Interviewer: The target is the thiamine biosynthesis protein ThiS from Bacteroidota: MEVLVNNKLYAVQQGITIAALLQFIQLSAQKGIAIAVNNQVVPKNNWDQQPLQHADSITIIRATQGG

The starting antibody Fv, numbered sequentially along its heavy (H:) and light (L:) chains, is: VH: QVQLQQSGPRLVRPSQTLSLTCAISGDSITSTKVDWSWIRQSPSRGLEWLGRTIYMGEWMNDYAVSVKSRITVNPDTSRNQFTLQLNSVTPEDTALYYCARLRLASYSDPNSFEYWGQGTLVTVSS VL: QSALTQPASVSGSPGQSITISCTGTSSDVGEWDYVSWYQQHPDKAPKVLLYEVSKRPSGVSSRFSGSKSGNTASLTISGLQAEDQADYHCSSHDLGLGLVFGGGTKLTVL

Structure prediction before any mutation:
Amino acid sequence: MEVLVNNKLYAVQQGITIAALLQFIQLSAQKGIAIAVNNQVVPKNNWDQQPLQHADSITIIRATQGG
Amino acid sequence: QVQLQQSGPRLVRPSQTLSLTCAISGDSITSTKVDWSWIRQSPSRGLEWLGRTIYMGEWMNDYAVSVKSRITVNPDTSRNQFTLQLNSVTPEDTALYYCARLRLASYSDPNSFEYWGQGTLVTVSS
Amino acid sequence: QSALTQPASVSGSPGQSITISCTGTSSDVGEWDYVSWYQQHPDKAPKVLLYEVSKRPSGVSSRFSGSKSGNTASLTISGLQAEDQADYHCSSHDLGLGLVFGGGTKLTVL
């Protein structure tokens, strides 16, 4: 299936979780990020459980300003 | 100890497919927390990441935009190895090719070391 | 044309400290803490010195340290030794491009 991450398409496995997607795109160790799926913020406690669907739009939000 | 052993031809004609194999010992290709990458090095371009395969319950691939139309990276779990296929090569594909086990940034595990093969110099020439 | 910019060469004397810069953009070095540094001796594969900007793998000397400010990462080698003469490469992650490398820096120990 395909998902959008900050408007870029990624081919991923069906039913990938938010946590697994972050591992794939190598962002799971980064601090100060929030995730919205289809413009709805998903709490970090749900990232391991939240499955994604085809054509979901994921927005990665940095809480930190540039340095 | 993890070792990556590369094999494949050193001379490939233009328009043909470059095929390289990386055999893994001391680790499983289905190991989590790592990816299995191909990187090449040339005097004109330096180090250039080409693509990877990664096991996360299923196999997923990720390819550099510059080669995405021509590259395939295939895992082979039965032989504990992975391959590079690069189609339609030109002399600009002449490089020293490395396979590597790279650490996923999500894991700060001391056992998630990077390992590189010794490299295979591939010349694309008629 | 490397995605990340490094000086082509640097030099130092034994016992001194030197610093190698790696300048990217806000989409790679600036955005994420994924800068790695590699040492490469002639005819050898690159060896990772640092990952995640400043972390050292087990077995890498504490003479190697790393930092980042804005879009520029730095590798510092203190107590310079003859065996430090090598090529040094930086890398980072770009969400759109994947793993990107600098052009490399040749370190000469005089």
């Amino acid at each position: 299936m395909e998902v959008l991450v900050n408007n870029k398409l990624y081919a991923v496995q069906q039913g990938i979780t938010i946590a697994a997607l972050l591992q794939f795109i190598q962002l799971s160790a980064q601090k100060g990020i929030a995730i919205a799926v289809n413009n709805q913020v998903v709490p970090k406690n749900n990232w391991d459980q939240q499955p994604l669907q085809h054509a979901d739009s994921i927005t990665i939000i940095r809480a930190t300003q540039g340095g | 100890q993890v070792q990556l052993q590369q094999s494949g031809p050193r001379l490939v004609r233009p328009s043909q497919t470059l095929s390289l194999t990386c055999a893994i010992s001391g680790d499983s290709i289905t190991s989590t927390k790592v990816d299995w990458s191909w990187i090449r090095q040339s005097p004109s371009r330096g180090l250039e990441w080409l693509g990877r395969t990664i096991y996360m319950g299923e196999w997923m691939n990720d390819y550099a935009v510059s080669v995405k139309s021509r590259i395939t990276v295939n895992p082979d779990t039965s032989r504990n190895q992975f391959t590079l296929q690069l189609n339609s090569v030109t002399p600009e594909d002449t490089a020293l090719y490395y396979c590597a086990r790279l650490r996923l940034a999500s894991y700060s595990d001391p056992n998630s070391f990077e390992y590189w093969g010794q490299g295979t110099l591939v010349t694309v020439s008629s | 044309q490397s995605a990340l910019t490094q000086p082509a060469s640097v030099s130092g004397s034994p016992g001194q400290s030197i610093t190698i810069s790696c300048t990217g953009t806000s989409s790679d070095v600036g955005e994420w803490d994924y800068v790695s540094w590699y040492q490469q001796h002639p005819d050898k594969a690159p060896k990772v010195l640092l990952y995640e900007v400043s972390k050292r793998p087990s077995g890498v000397s504490s003479r190697f340290s790393g930092s980042k400010s804005g879009n520029t990462a730095s590798l510092t080698i203190s107590g310079l030794q003859a065996e430090d003469q090598a090529d040094y490469h930086c890398s980072s992650h770009d969400l759109g491009l994947g793993l990107v490398f600098g052009g490399g820096t040749k370190l000469t120990v005089l």

Designer: All structures and binding effects discussed here are predicted by computation rather than measured in a laboratory.

Interviewer: The first design combines H:Met60Tyr, L:Trp32Phe and L:Gly96Asp. What happens?

Designer: Predicted binding is weaker, so the start remains the parent sequence. Neither antibody can be placed reliably on the target, so contacts cannot explain the difference.

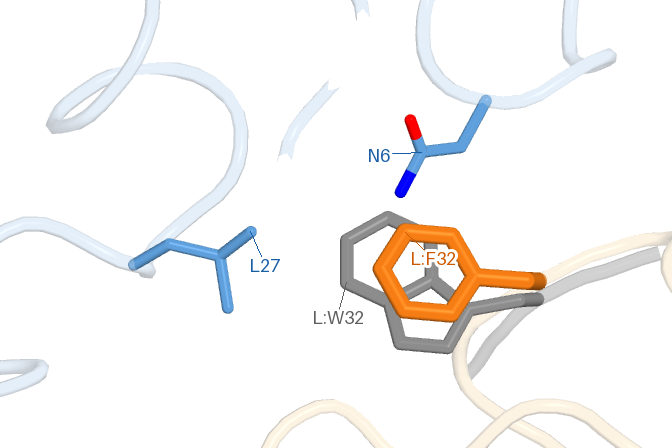
L:Trp32Phe near target Asn6 and Leu27, with the old side chain gray, the new one orange and target residues blue. Throughout, dashed lines are the polar contacts of just the one model drawn; the discussion ignores those that don't recur across predictions.

Interviewer: What about H:Met56Ile alone?

Designer: It is expected to reduce affinity. A flexible side chain becomes a stiffer, branched one, but with both binding modes uncertain, the cause is unclear.

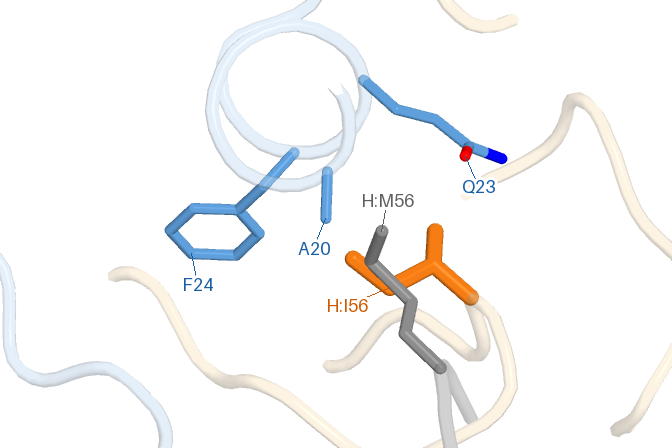
H:Met56Ile beside target Ala20, Gln23 and Phe24.

Interviewer: And L:His93Phe, in CDR-L3?

Designer: Predicted binding is about the same, and the parent sequence stays. The less polar ring leaves the antibody's placement unresolved.

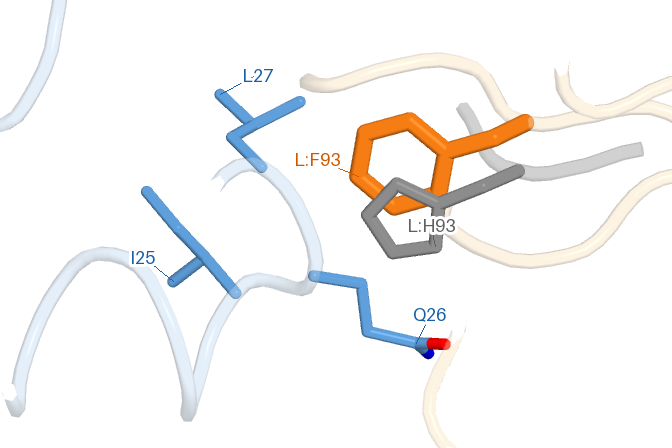
L:His93Phe with target Ile25, Gln26 and Leu27.

Interviewer: How does H:Ile54Val, in CDR-H2, fare?

Designer: Predicted binding is stronger, and this becomes the parent sequence. The complex now has a credible arrangement, with the valine against target Phe24. Valine is one carbon smaller than isoleucine, which may let the loop settle around that ring.

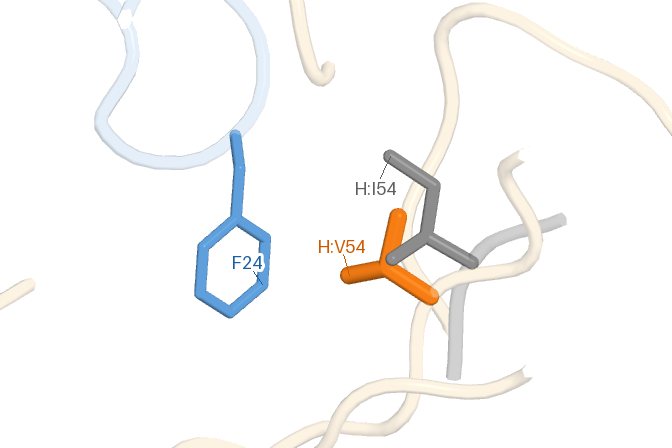
H:Ile54Val beside target Phe24.

Interviewer: With that valine in place, what does H:Leu104Ser do?

Designer: It is predicted to be tolerated, without a gain, and is not kept. The CDR-H3 leucine rests against target Gln26, whereas serine only grazes target Gln23 and Gln26. L:Leu95 also loses target Ile25, but H:Ser106 gains a hydrogen bond to the target's Gln23 backbone and H:Arg52 reaches target Gln26, perhaps compensating.

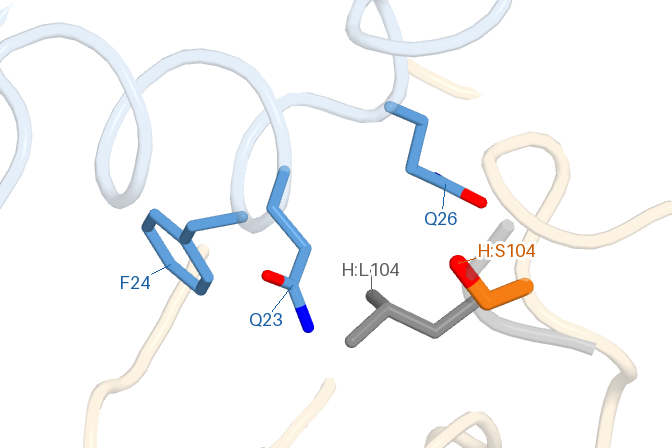
H:Leu104Ser near target Gln23, Phe24 and Gln26.

Interviewer: What about H:Arg52Tyr, L:Gly30Gln and L:Gly96Asp together?

Designer: Predicted binding is far weaker, with no dependable placement. In the parent sequence, H:Arg52 lies against target Phe24 and hydrogen-bonds to its backbone, the L:Gly96 backbone bonds to target Lys8, and L:Gly30 has no steady contact. This design alone cannot apportion the blame.

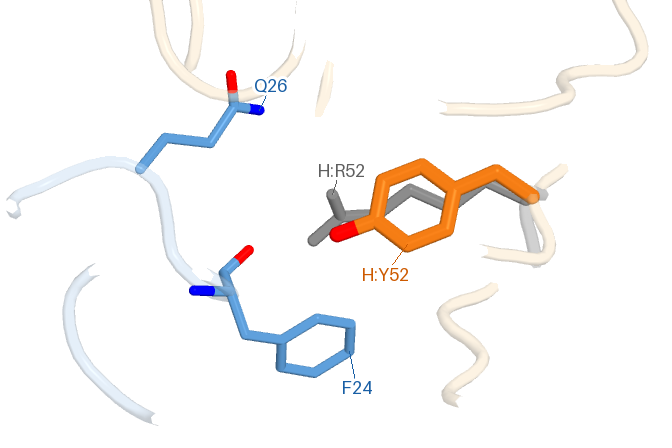
H:Arg52Tyr with target Phe24 and Gln26.

Interviewer: And H:Met60Val?

Designer: That is predicted to be severely damaging. The methionine spans target Val12, Gln13, Ile16 and Phe24, and with valine the binding mode becomes uncertain. Valine is also hydrophobic, but is probably too short to cover this largely nonpolar patch.

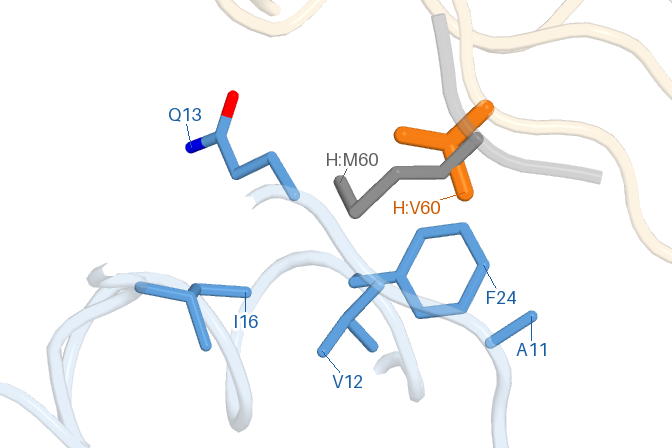
H:Met60Val among target Ala11, Val12, Gln13, Ile16 and Phe24.

Interviewer: What follows from H:Tyr107Arg, in CDR-H3?

Designer: Expected affinity hardly changes, so the parent sequence stands. Neither side chain engages the target steadily, which probably explains the tolerance. Elsewhere, the H:Ala105 backbone gains a hydrogen bond to target Ser28, while L:Leu95 loses contact with target Ile60.

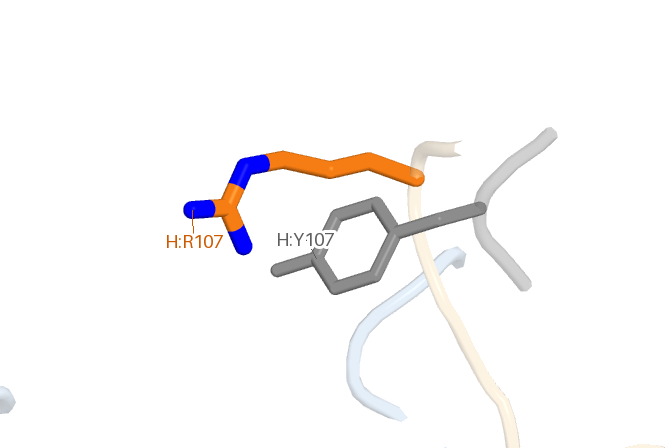
H:Tyr107Arg, with no target residue close enough to draw.

Interviewer: And H:Gly57Ser?

Designer: It is predicted to be neutral and is not carried forward. Glycine and serine both merely brush target Gln13, so the small side chain seems to fit without adding anything.

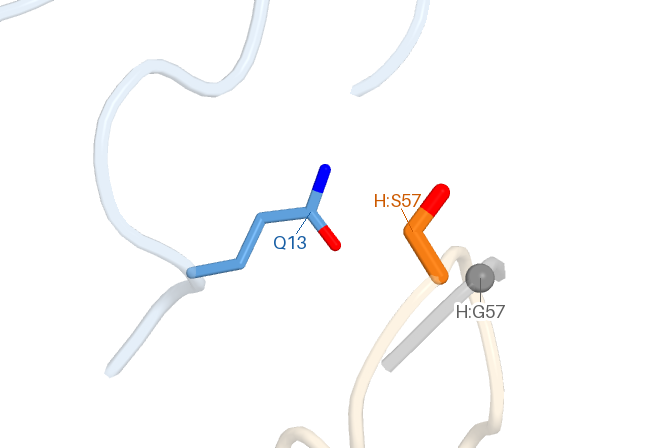
H:Gly57Ser near target Gln13.

Interviewer: The next design has H:Val54Trp, H:Met56Asn and L:Gly96Glu. How does it do?

Designer: It is expected to reduce affinity sharply, and its placement is unreliable. Tryptophan may crowd target Phe24 where valine fits, while the short, polar asparagine may not replace methionine's contacts with target Ala20, Gln23 and Phe24. Glutamate could disturb the backbone bond to target Lys8. These effects cannot be separated.

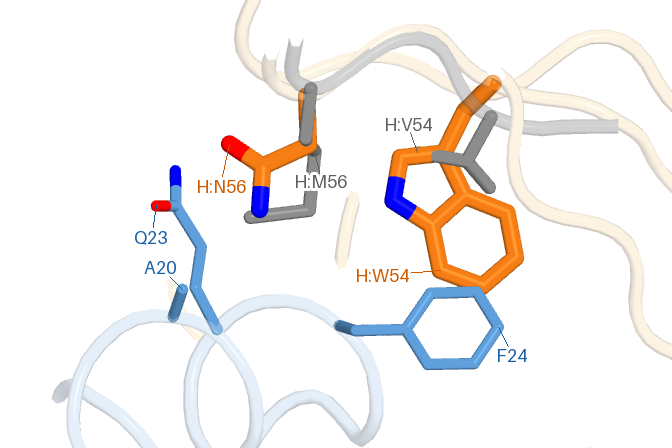
H:Met56Asn and H:Val54Trp with target Ala20, Gln23 and Phe24.

Interviewer: What does L:Leu95Glu do?

Designer: Predicted binding is weaker. Leucine contacts target Asn6, Ile25 and Ile60, and its backbone hydrogen-bonds to target Tyr10. Glutamate trades these for a hydrogen bond to target Asn6 and a salt bridge with target Arg62, while L:Tyr34 picks up target Ala29. The new polar contacts apparently do not repay the lost packing and backbone bond.

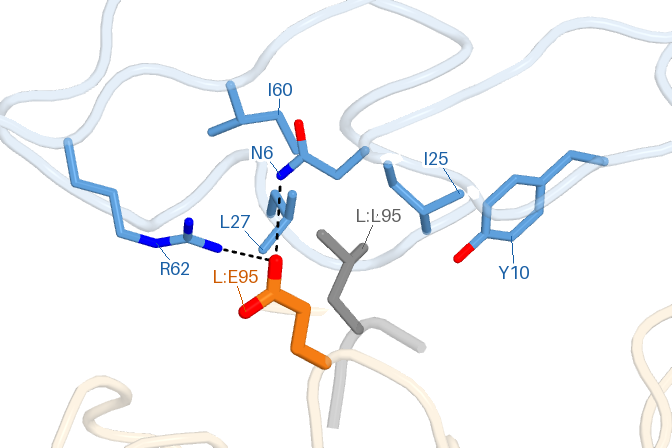
L:Leu95Glu among target Asn6, Tyr10, Ile25, Leu27, Ile60 and Arg62.

Interviewer: And H:Met56Leu?

Designer: This substitution is predicted to be damaging. Methionine lies across target Ala20, Gln23 and Phe24, whereas leucine gives no trustworthy complex. Together with the isoleucine result, this suggests that the site prefers a flexible, unbranched chain.

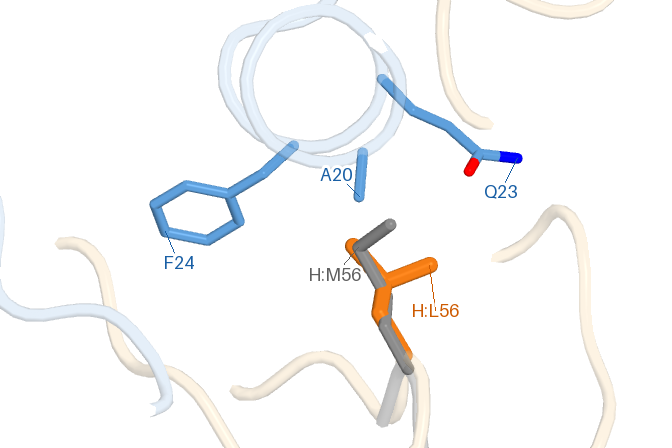
H:Met56Leu beside target Ala20, Gln23 and Phe24.

Interviewer: What about H:Arg52Tyr by itself?

Designer: Predicted binding is much weaker, so this substitution suffices for a large loss. The binding mode again becomes uncertain. A rigid ring probably cannot imitate arginine, which both lies along target Phe24 and hydrogen-bonds to its backbone.

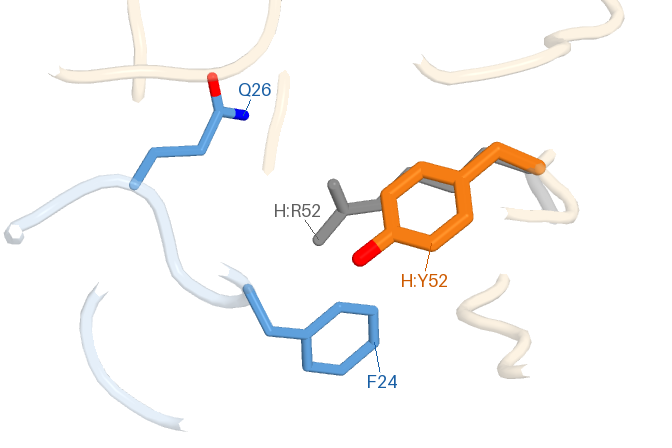
H:Arg52Tyr near target Phe24 and Gln26.

Interviewer: How does H:Asp35Gln, in CDR-H1, fare?

Designer: It is expected to enhance affinity, and joins H:Val54 in the parent sequence. Aspartate has no steady target contact, but glutamine hydrogen-bonds to target Gln26, probably thanks to its longer reach. The improvement comes even though L:His93 stops resting against that same residue.

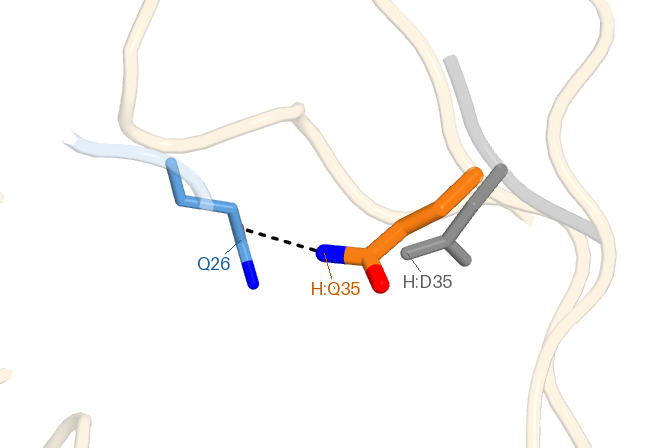
H:Asp35Gln beside target Gln26.

Interviewer: What happens with H:Met60Tyr, H:Leu104Pro and L:Glu31Arg?

Designer: Modelled affinity falls steeply, and the antibody has no reliable placement. Tyrosine may fit methionine's nonpolar patch poorly, and proline may distort the loop where leucine meets target Gln26. Arginine puts a like charge where L:Glu31 forms a salt bridge with target Arg62. Any of these could contribute.

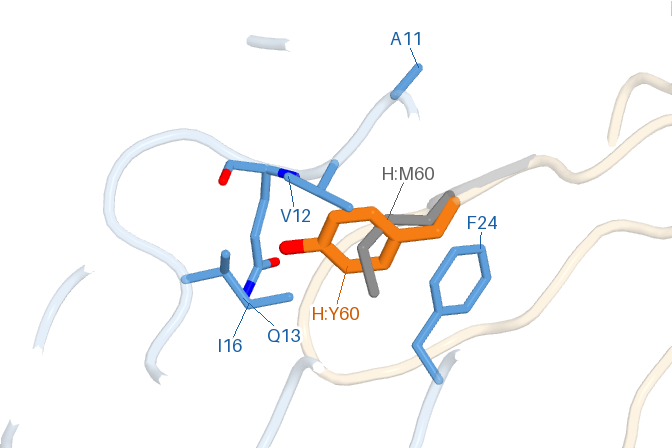
H:Met60Tyr among target Ala11, Val12, Gln13, Ile16 and Phe24.

Interviewer: And H:Val54Thr, H:Arg103Tyr and L:Leu95Ile?

Designer: Together they are predicted to be damaging. Threonine keeps the contact with target Phe24, and H:Tyr103, like arginine, only skims target Gln26. L:Ile95 retains the backbone bond to target Tyr10 but exchanges target Asn6, Ile25 and Ile60 for Leu27. H:Ala105 also loses target Gln26, and L:Glu31 its salt bridge. These losses may explain the result, though no substitution is isolated.

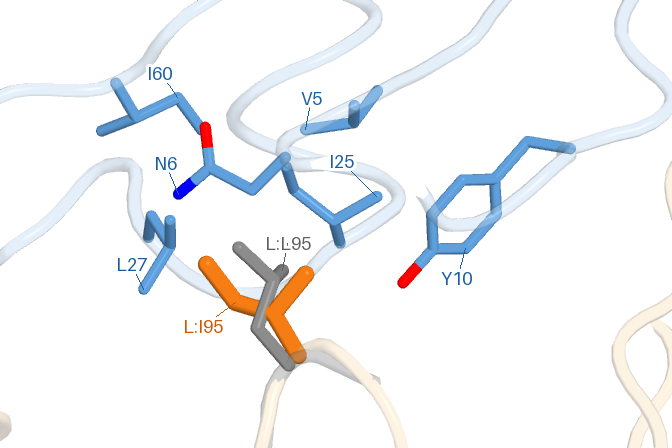
L:Leu95Ile with target Val5, Asn6, Tyr10, Ile25, Leu27 and Ile60.

Interviewer: What about H:Gln35His, H:Arg52Leu and L:Tyr34Gln?

Designer: Predicted binding is far weaker. The heavy-chain substitutions give up the hydrogen bonds to target Gln26 and the target's Phe24 backbone. L:Gln34 still bonds to the target's Gln26 backbone and touches target Gln30, but loses tyrosine's packing against Gln26. L:His93 regains packing there, while the L:Glu31 salt bridge disappears. The lost polar contacts are a plausible collective cause.

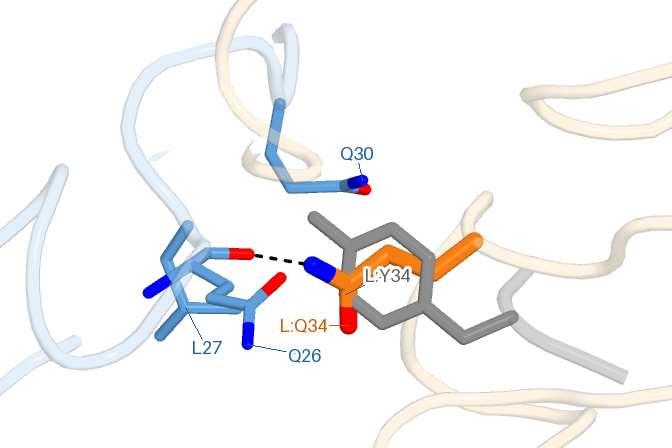
L:Tyr34Gln near target Gln26, Leu27 and Gln30.

Interviewer: And L:Glu31Gln, L:His93Leu and L:Gly96Gln?

Designer: The combination is predicted to be advantageous, and all three are kept. L:Gln31 retains the backbone hydrogen bond to target Arg62, while the salt bridge passes to L:Asp33. L:Leu93 trades histidine's bond to the target's Ile25 backbone for packing against target Gln26. Where glycine only grazes target Lys8 in the parent sequence, L:Gln96 bonds to it through its own backbone, and also bonds to the target's Asn6 backbone.

Elsewhere, L:Trp32 gains target Ile33, H:Leu104 shifts from target Gln26 to Gln23, and H:Ala105 loses its backbone bond to target Gln26. No single substitution can take the credit.

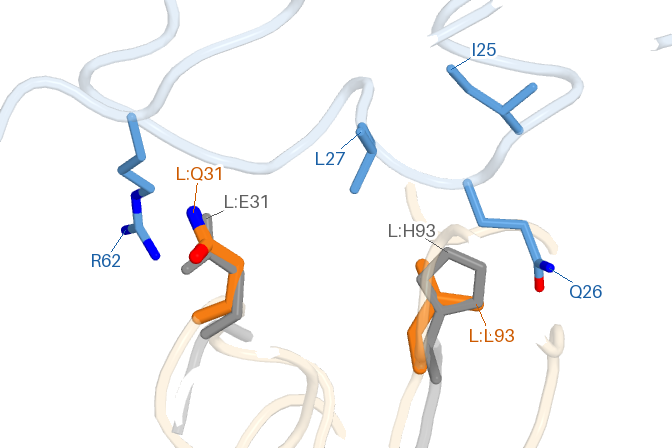
L:His93Leu and L:Glu31Gln with target Ile25, Gln26, Leu27 and Arg62.

Interviewer: Which design is best overall?

Designer: That last one, carrying H:Asp35Gln, H:Ile54Val, L:Glu31Gln, L:His93Leu and L:Gly96Gln. Its predicted binding is far stronger than the start's, and its interface is modelled with confidence. Its sequence is: VH: QVQLQQSGPRLVRPSQTLSLTCAISGDSITSTKVQWSWIRQSPSRGLEWLGRTVYMGEWMNDYAVSVKSRITVNPDTSRNQFTLQLNSVTPEDTALYYCARLRLASYSDPNSFEYWGQGTLVTVSS VL: QSALTQPASVSGSPGQSITISCTGTSSDVGQWDYVSWYQQHPDKAPKVLLYEVSKRPSGVSSRFSGSKSGNTASLTISGLQAEDQADYHCSSLDLQLGLVFGGGTKLTVL

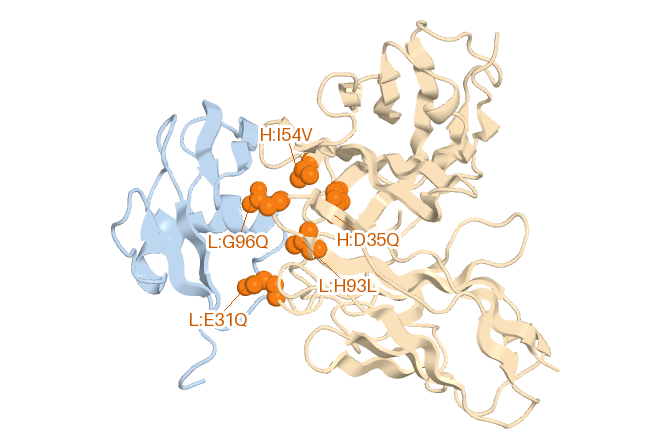
The whole final complex, with the target pale blue, the binder pale orange and side chains that differ from the start as orange spheres.

Interviewer: What does this target want from a binder?

Designer: The predictions favor a close CDR-H2 fit around target Phe24: a small hydrophobic H:Val54, flexible H:Met56 and H:Met60, and H:Arg52 to reach the backbone. Around target Gln26, they favor the amide of H:Gln35, accompanied in the best design by L:Tyr34 and L:Leu93. They also favor nonpolar L:Leu95 against target Ile25.

The modelled interface further relies on the aromatic L:Trp32, hydrogen bonds from L:Gln31 and L:Gln96, and salt bridges from L:Asp33 to target Arg62 and H:Asp62 to target Lys8, though their individual worth is untested. The single substitutions at H:Gly57, H:Leu104 and H:Tyr107 make little difference.

The predictions argue against branched replacements for either methionine, tyrosine in place of H:Arg52, extra bulk at H:Val54, and trading the packing of L:Leu95 for a negative charge, even one that forms a salt bridge.